# Designing a minibinder against a four helix bundle protein

Target, a four helix bundle protein: MNLGEKVWQVVNKWNYFSKDTVGKQLVRAADSISANLSEGFGRFHFKENKQFCYYSRGSLYETKTWLQKAHNRGLITNKDYSALQNNIETIAIKLNKYINTIGKK

Starting minibinder: MSEMDKEKDKYAKDLKKKAKGMTIEEAFDYAFDFMKKFAESDETDFILANFQIVEEILKEYGDEVDDDEFEFLRQRYYRRLRRLRRRFQ

The two are predicted to dock like this:
Amino acid sequence: MNLGEKVWQVVNKWNYFSKDTVGKQLVRAADSISANLSEGFGRFHFKENKQFCYYSRGSLYETKTWLQKAHNRGLITNKDYSALQNNIETIAIKLNKYINTIGKK
Amino acid sequence: MSEMDKEKDKYAKDLKKKAKGMTIEEAFDYAFDFMKKFAESDETDFILANFQIVEEILKEYGDEVDDDEFEFLRQRYYRRLRRLRRRFQ
Repeated sequence: MNLGEKVWQVVNKWNYFSKDTVGKQLVRAADSISANLSEGFGRFHFKENKQFCYYSRGSLYETKTWLQKAHNRGLITNKDYSALQNNIETIAIKLNKYINTIGKK
Repeated sequence: MSEMDKEKDKYAKDLKKKAKGMTIEEAFDYAFDFMKKFAESDETDFILANFQIVEEILKEYGDEVDDDEFEFLRQRYYRRLRRLRRRFQ
């Protein structure tokens, strides 16, 4: 996913303190979005798939929170913040649509 | 909208037109043919697109098969895609 890589590239520019605090949390949360989707993708039953979609959505909201903290602390430009938030919104729309329809006829 | 998202939407429209003349197995084979061209795409985008494709197949064919058969066919489709992506990962 472009979001996880974009977050990595942004965080990679920060000083050590910011990387070791906010950066760690932001990178972990952003990478977990795709990691949880990949886990659910391999599951046989819709119920298990759905559970990993919930985990992925939790990671998405956590990413949004850490991104806002990074922005408030001056670690991310307004341009990068807006682009990353738009990516998050796009993923959220698609993920929520699937969660609401998963396994229904 | 990504090129993959556009192709996904095209598949959904084609499926609605063709469902009467295809078996569920043929619908999954057709979906595989659409999606294999994106084997090198971003993983989250690829997975989300395929979730939607599978839901469209369920919508068109869900009354024709029981839940266990559908889950078997869905898992077989996903395994084909995962095997394909592994070649490009």

Nothing here has been measured: every structure and every effect on binding is a model's prediction.

## 1. D42→E + K59→D

With D42→E + K59→D in the binder, predicted target engagement improves. Loop residue D42 only grazes target M1 and N2, whereas the longer E42 rests against N2. On helix 3, K59 has no lasting partner, but D59 forms a salt bridge with target K105, which loses its bridge to binder D67. Either substitution could explain the gain. This variant becomes the parent, the design on which the next substitutions are made.

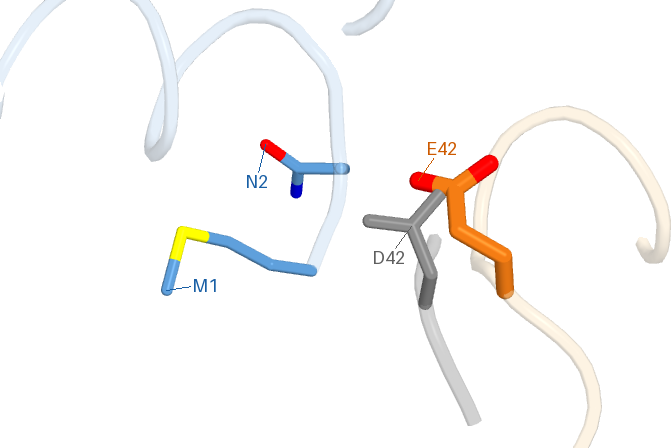
D42→E beside target M1 and N2, with the old side chain gray, the new one orange and target residues blue. The close-ups each come from a single predicted structure, whose polar contacts are dashed; the discussion ignores those that don't recur across predictions.

## 2. R74→E

The R74→E change is predicted to hurt binding badly. From helix 4, R74 hydrogen-bonds to the backbone of target loop residues R43 and F44. E74 still lies against target F46 and bonds to that backbone instead. A carboxylate cannot donate hydrogen bonds as arginine does, which probably weakens the hold on this loop. The parent stays.

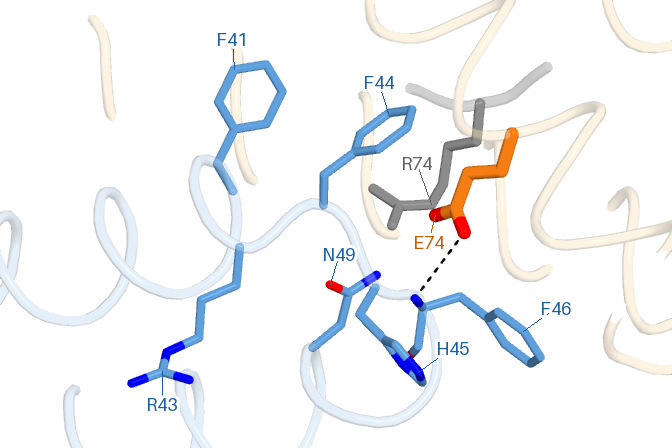
R74→E among target F41, R43, F44, H45, F46 and N49.

## 3. T44→A + D45→E + Y78→W

T44→A + D45→E + Y78→W is expected to make a more potent binder. On helix 3, position 44 trades target L37 for I91, and E45 keeps the salt bridge to target K94. On helix 4, W78 offers target F41 a larger ring than tyrosine does. Binder E43 also gains hydrogen bonds to target N2 and S34, suggesting that the start of helix 3 sits better. No substitution can be credited alone, and all three enter the parent.

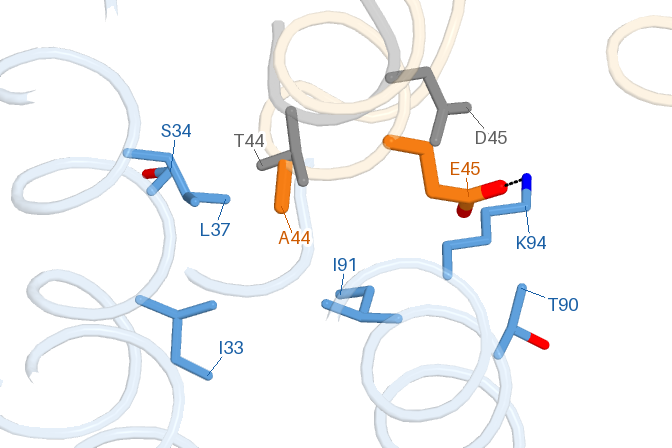
T44→A + D45→E near target L37, I91 and K94.

## 4. E43→V + W78→F

For E43→V + W78→F, the prediction is sharply reduced binding. On helix 3, V43 gives up both hydrogen bonds to target N2 and S34 and only brushes S38. F78 still meets target F41. The missing polar contacts are the likelier cause, although the smaller ring may contribute. Neither substitution is kept.

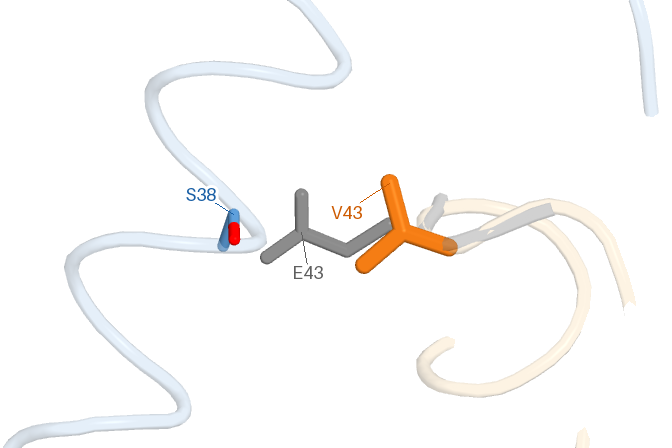
E43→V near target S38, with the old binder overlaid on the new pose.

## 5. D5→L + E42→D

D5→L + E42→D is likely a major setback for predicted binding. On helix 1, leucine cannot maintain D5's salt bridge to target K94. The shorter D42 still bonds to the backbone of target L3 but no longer rests on N2. Lost charge pairing, lost reach or both may be responsible, and the parent stands.

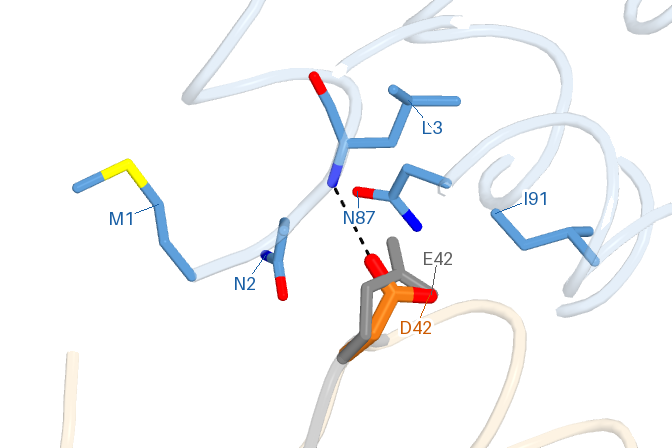
E42→D with target M1, N2, L3, N87 and I91.

## 6. F51→Q

F51→Q raises the prospect of a large loss in predicted affinity. From helix 3, the F51 ring nestles among target L37, G40, F41, F46, N49, C53 and Y98. Glutamine retains only F41 and Y98, the binder shifts, and its E43 loses the bonds to target N2 and S34. A flexible, polar amide seems a poor filling for this largely hydrophobic pocket. F51 stays.

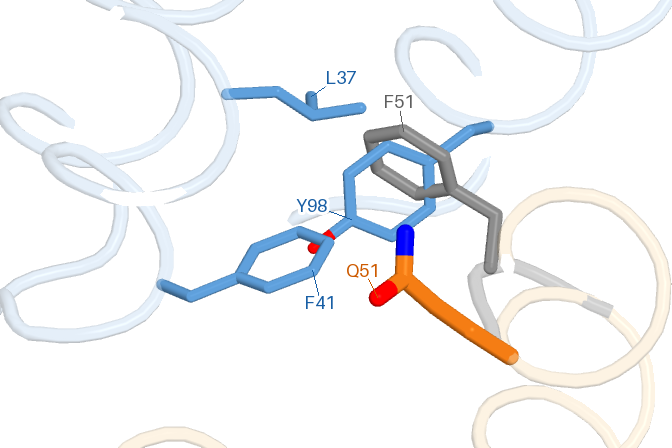
F51→Q with target L37, F41 and Y98, the old binder superimposed on the new pose.

## 7. E42→I + E43→K + Q75→R

With E42→I + E43→K + Q75→R, modelled engagement falls far below the parent's. In the parent, the two glutamates hold target N2, L3 and S34, while Q75 on helix 4 bonds to the backbone of target G42 and R43. The variant cannot be placed reliably on the target, so there are no new contacts to interpret. It is set aside.

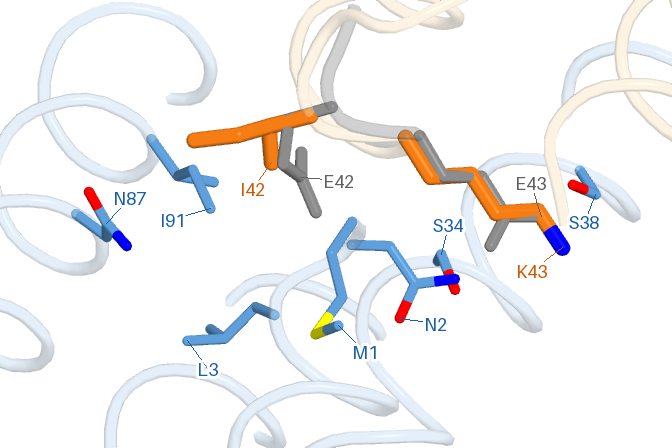
E42→I + E43→K with target N2, L3, S34 and S38.

## 8. Q75→L

The Q75→L change is computed to help binding. Glutamine's hydrogen bonds to the backbone of target G42 and R43 give way to leucine packing against G42 and F44. Exposed hydrogen bonds compete with water, so covering the F44 ring may be worth more. L75 joins the parent.

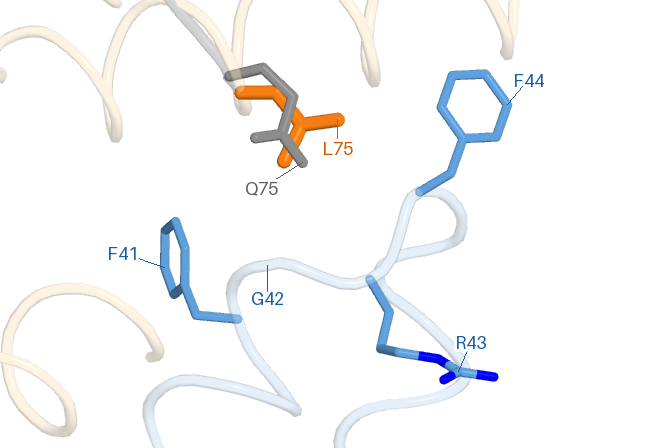
Q75→L beside target F41, G42, R43 and F44.

## 9. M4→L + E55→A

M4→L + E55→A is expected to leave the binder far less potent. Position 4, on helix 1, has no stable target contact in either form. On helix 3, E55 lies against target F46 and Y98, hydrogen-bonds to Y98 and pairs with K105. Alanine meets only target T101, and the binder moves. The loss of E55 probably dominates. The parent is unchanged.

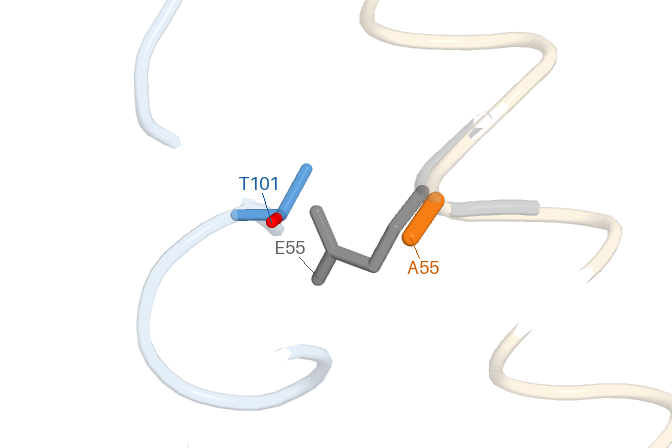
E55→A near target T101, with the old binder overlaid on the new pose.

## 10. E43→D

For E43→D, the prediction is much weaker binding. Aspartate keeps the charge and the backbone bond to target N2, but its shorter side chain bonds to N2 instead of S34. Charge alone is evidently insufficient, and reaching S34 appears to matter. E43 stays.

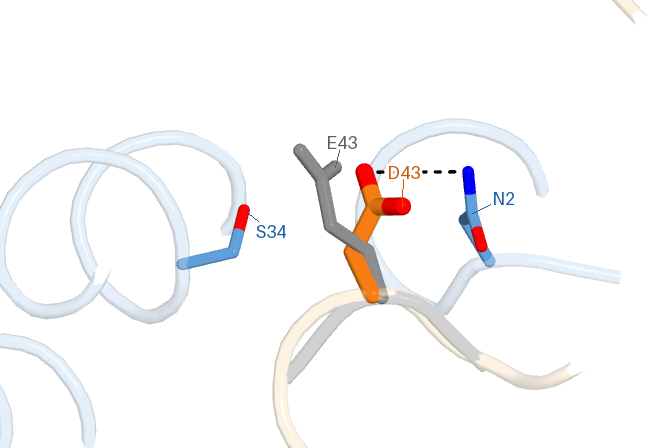
E43→D with target N2 and S34.

## 11. K37→R + Q52→T + F72→R

K37→R + Q52→T + F72→R is likely a wash for predicted binding. Position 37 on helix 2 finds no steady partner, position 52 on helix 3 still only skims target Y98, and R72 on helix 4 just reaches target F44. Such peripheral sites seem tolerant of these substitutions. The parent is retained.

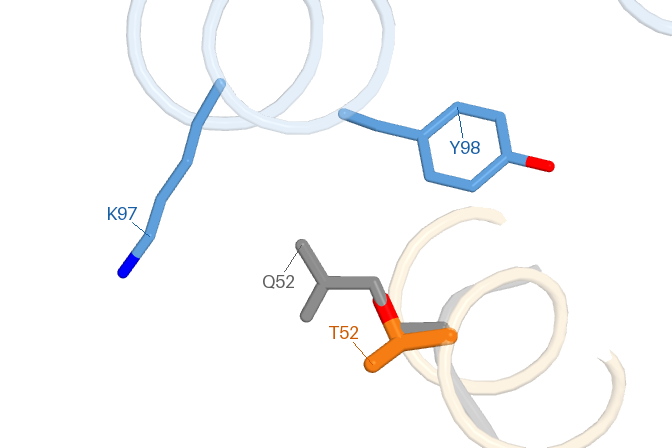
Q52→T near target K97 and Y98.

## 12. E43→P

E43→P points to a possible loss of affinity in the model. Proline touches target N2, but it has neither a backbone NH nor a polar side chain, and the hydrogen bonds to N2 and S34 disappear. New packing of binder E42 against target L3 and I91 may explain why the penalty is milder than for aspartate. The parent keeps E43.

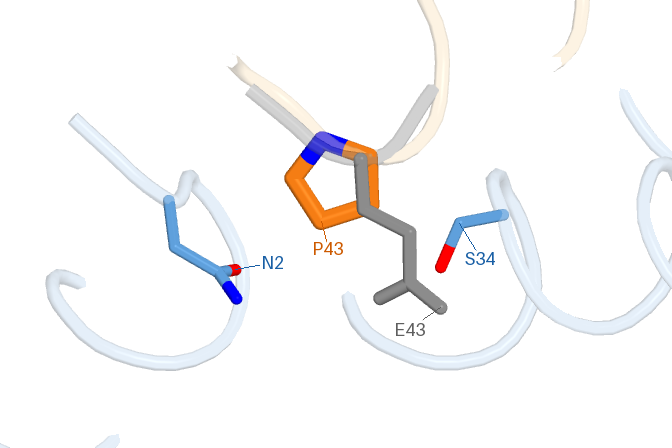
E43→P with target N2 and S34.

## 13. L75→V

With L75→V, predicted engagement declines. The shorter valine loses target F44 and scarcely reaches G42. A hydrophobic side chain here apparently also needs the length to span the gap, so L75 remains.

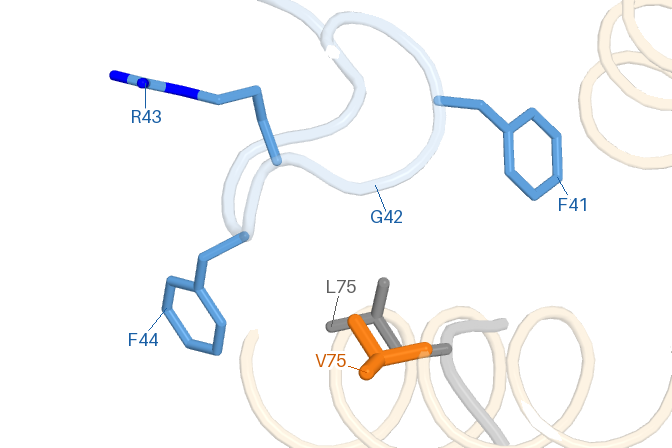
L75→V beside target F41, G42, R43 and F44.

## 14. A44→I + E45→W + V54→W

The A44→I + E45→W + V54→W change is predicted to hurt binding. All three add bulk to helix 3. I44 adds target I33 and S34, while W45 spreads across target M1, N87, T90 and I91 but forfeits the K94 salt bridge. W54 trades target F46 for Y98 and T101. The binder shifts and its L48 leaves target L37 and L95, so the bulk may displace useful packing. None is adopted.

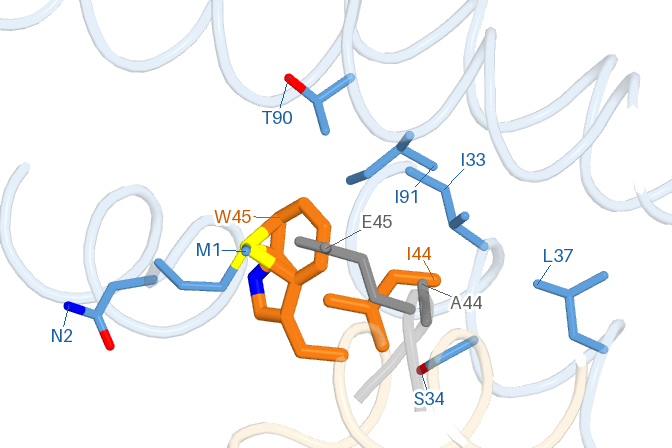
A44→I + E45→W among target M1, I33, S34, T90 and I91.

## 15. E43→R

E43→R is expected to render the binder much less potent. Arginine keeps the backbone bond to target N2 and touches S34, but makes no hydrogen bond to it. Every replacement tried at position 43 lacks that bond, which supports its importance, although charge reversal may add to the cost here. The parent stands.

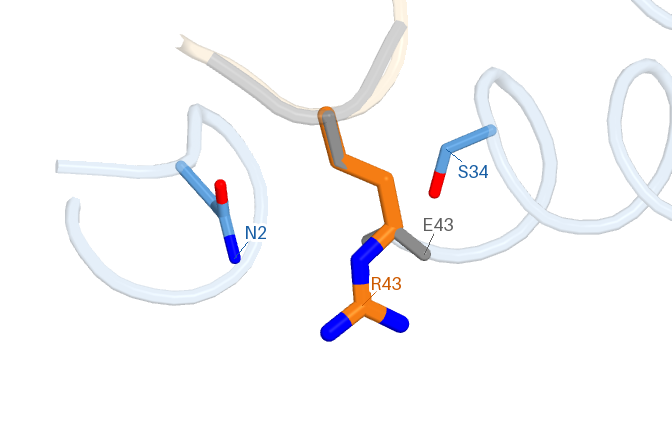
E43→R with target N2 and S34.

## 16. F51→Q + Q52→T

For F51→Q + Q52→T, the prediction is reduced binding. Q51 again packs against only target F41 and Y98, now with a hydrogen bond to N49, while T52 hardly engages Y98. That bond may soften the loss relative to variant 6, but the parents differ, so T52 cannot be credited. Neither is kept.

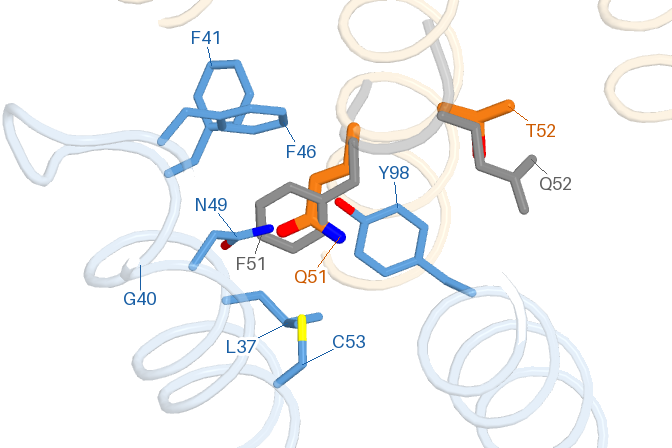
F51→Q + Q52→T among target L37, F41, F46, N49, C53 and Y98.

## 17. D5→E + E45→Y

D5→E + E45→Y is likely a severe setback for computed binding. E5 preserves its salt bridge to target K94. Y45 loses its own bridge to K94, while bonding to target N87 and packing against T90 and I91. As with tryptophan, a broader footprint seems not to replace the charge pair, though neither variant isolates position 45. The parent stays.

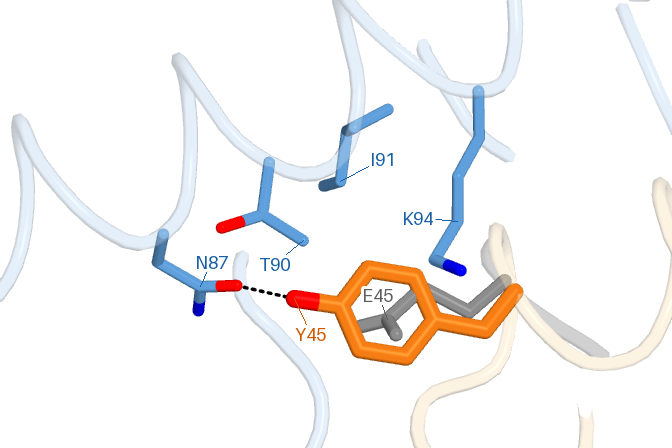
E45→Y with target N87, T90, I91 and K94.

## What this target wants from a binder

The best design is variant 8, predicted to bind far better than the start. It carries D42→E + T44→A + D45→E + K59→D + Q75→L + Y78→W.

Final sequence: MSEMDKEKDKYAKDLKKKAKGMTIEEAFDYAFDFMKKFAESEEAEFILANFQIVEEILDEYGDEVDDDEFEFLRLRYWRRLRRLRRRFQ

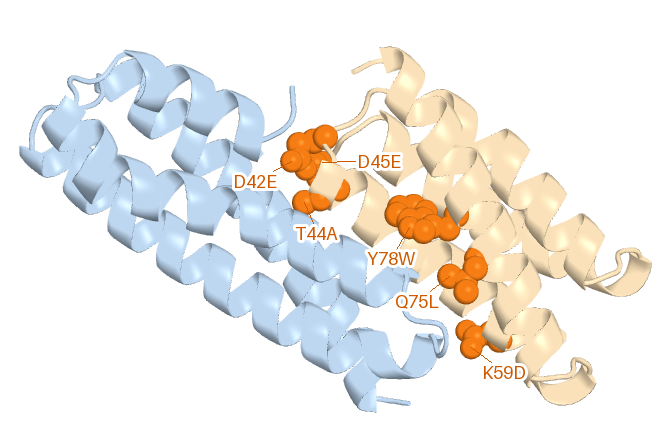
The final complex, with the target pale blue, the binder pale orange and side chains that differ from the start as orange spheres.

The predictions favor a hydrophobic center. Binder F51 fills the pocket around target L37, F41, F46 and Y98, supported by binder I47, L48, V54 and W78. Along the target loop around F44, they favor arginine at binder position 74 to bond to the backbone, and leucine at 75 to reach the ring.

Around this center, they favor well-placed acids. The clearest case is binder E43, whose length and chemistry suit target S34. On evidence from combined substitutions, binder E42 suits target N2, D5 and E45 suit target K94, and E55 and D59 suit target K105.

The predictions argue against a polar amide at binder position 51, an acid at 74, a shorter side chain at 75, replacing E43, or crowding helix 3 with large residues at the expense of its salt bridges and existing packing.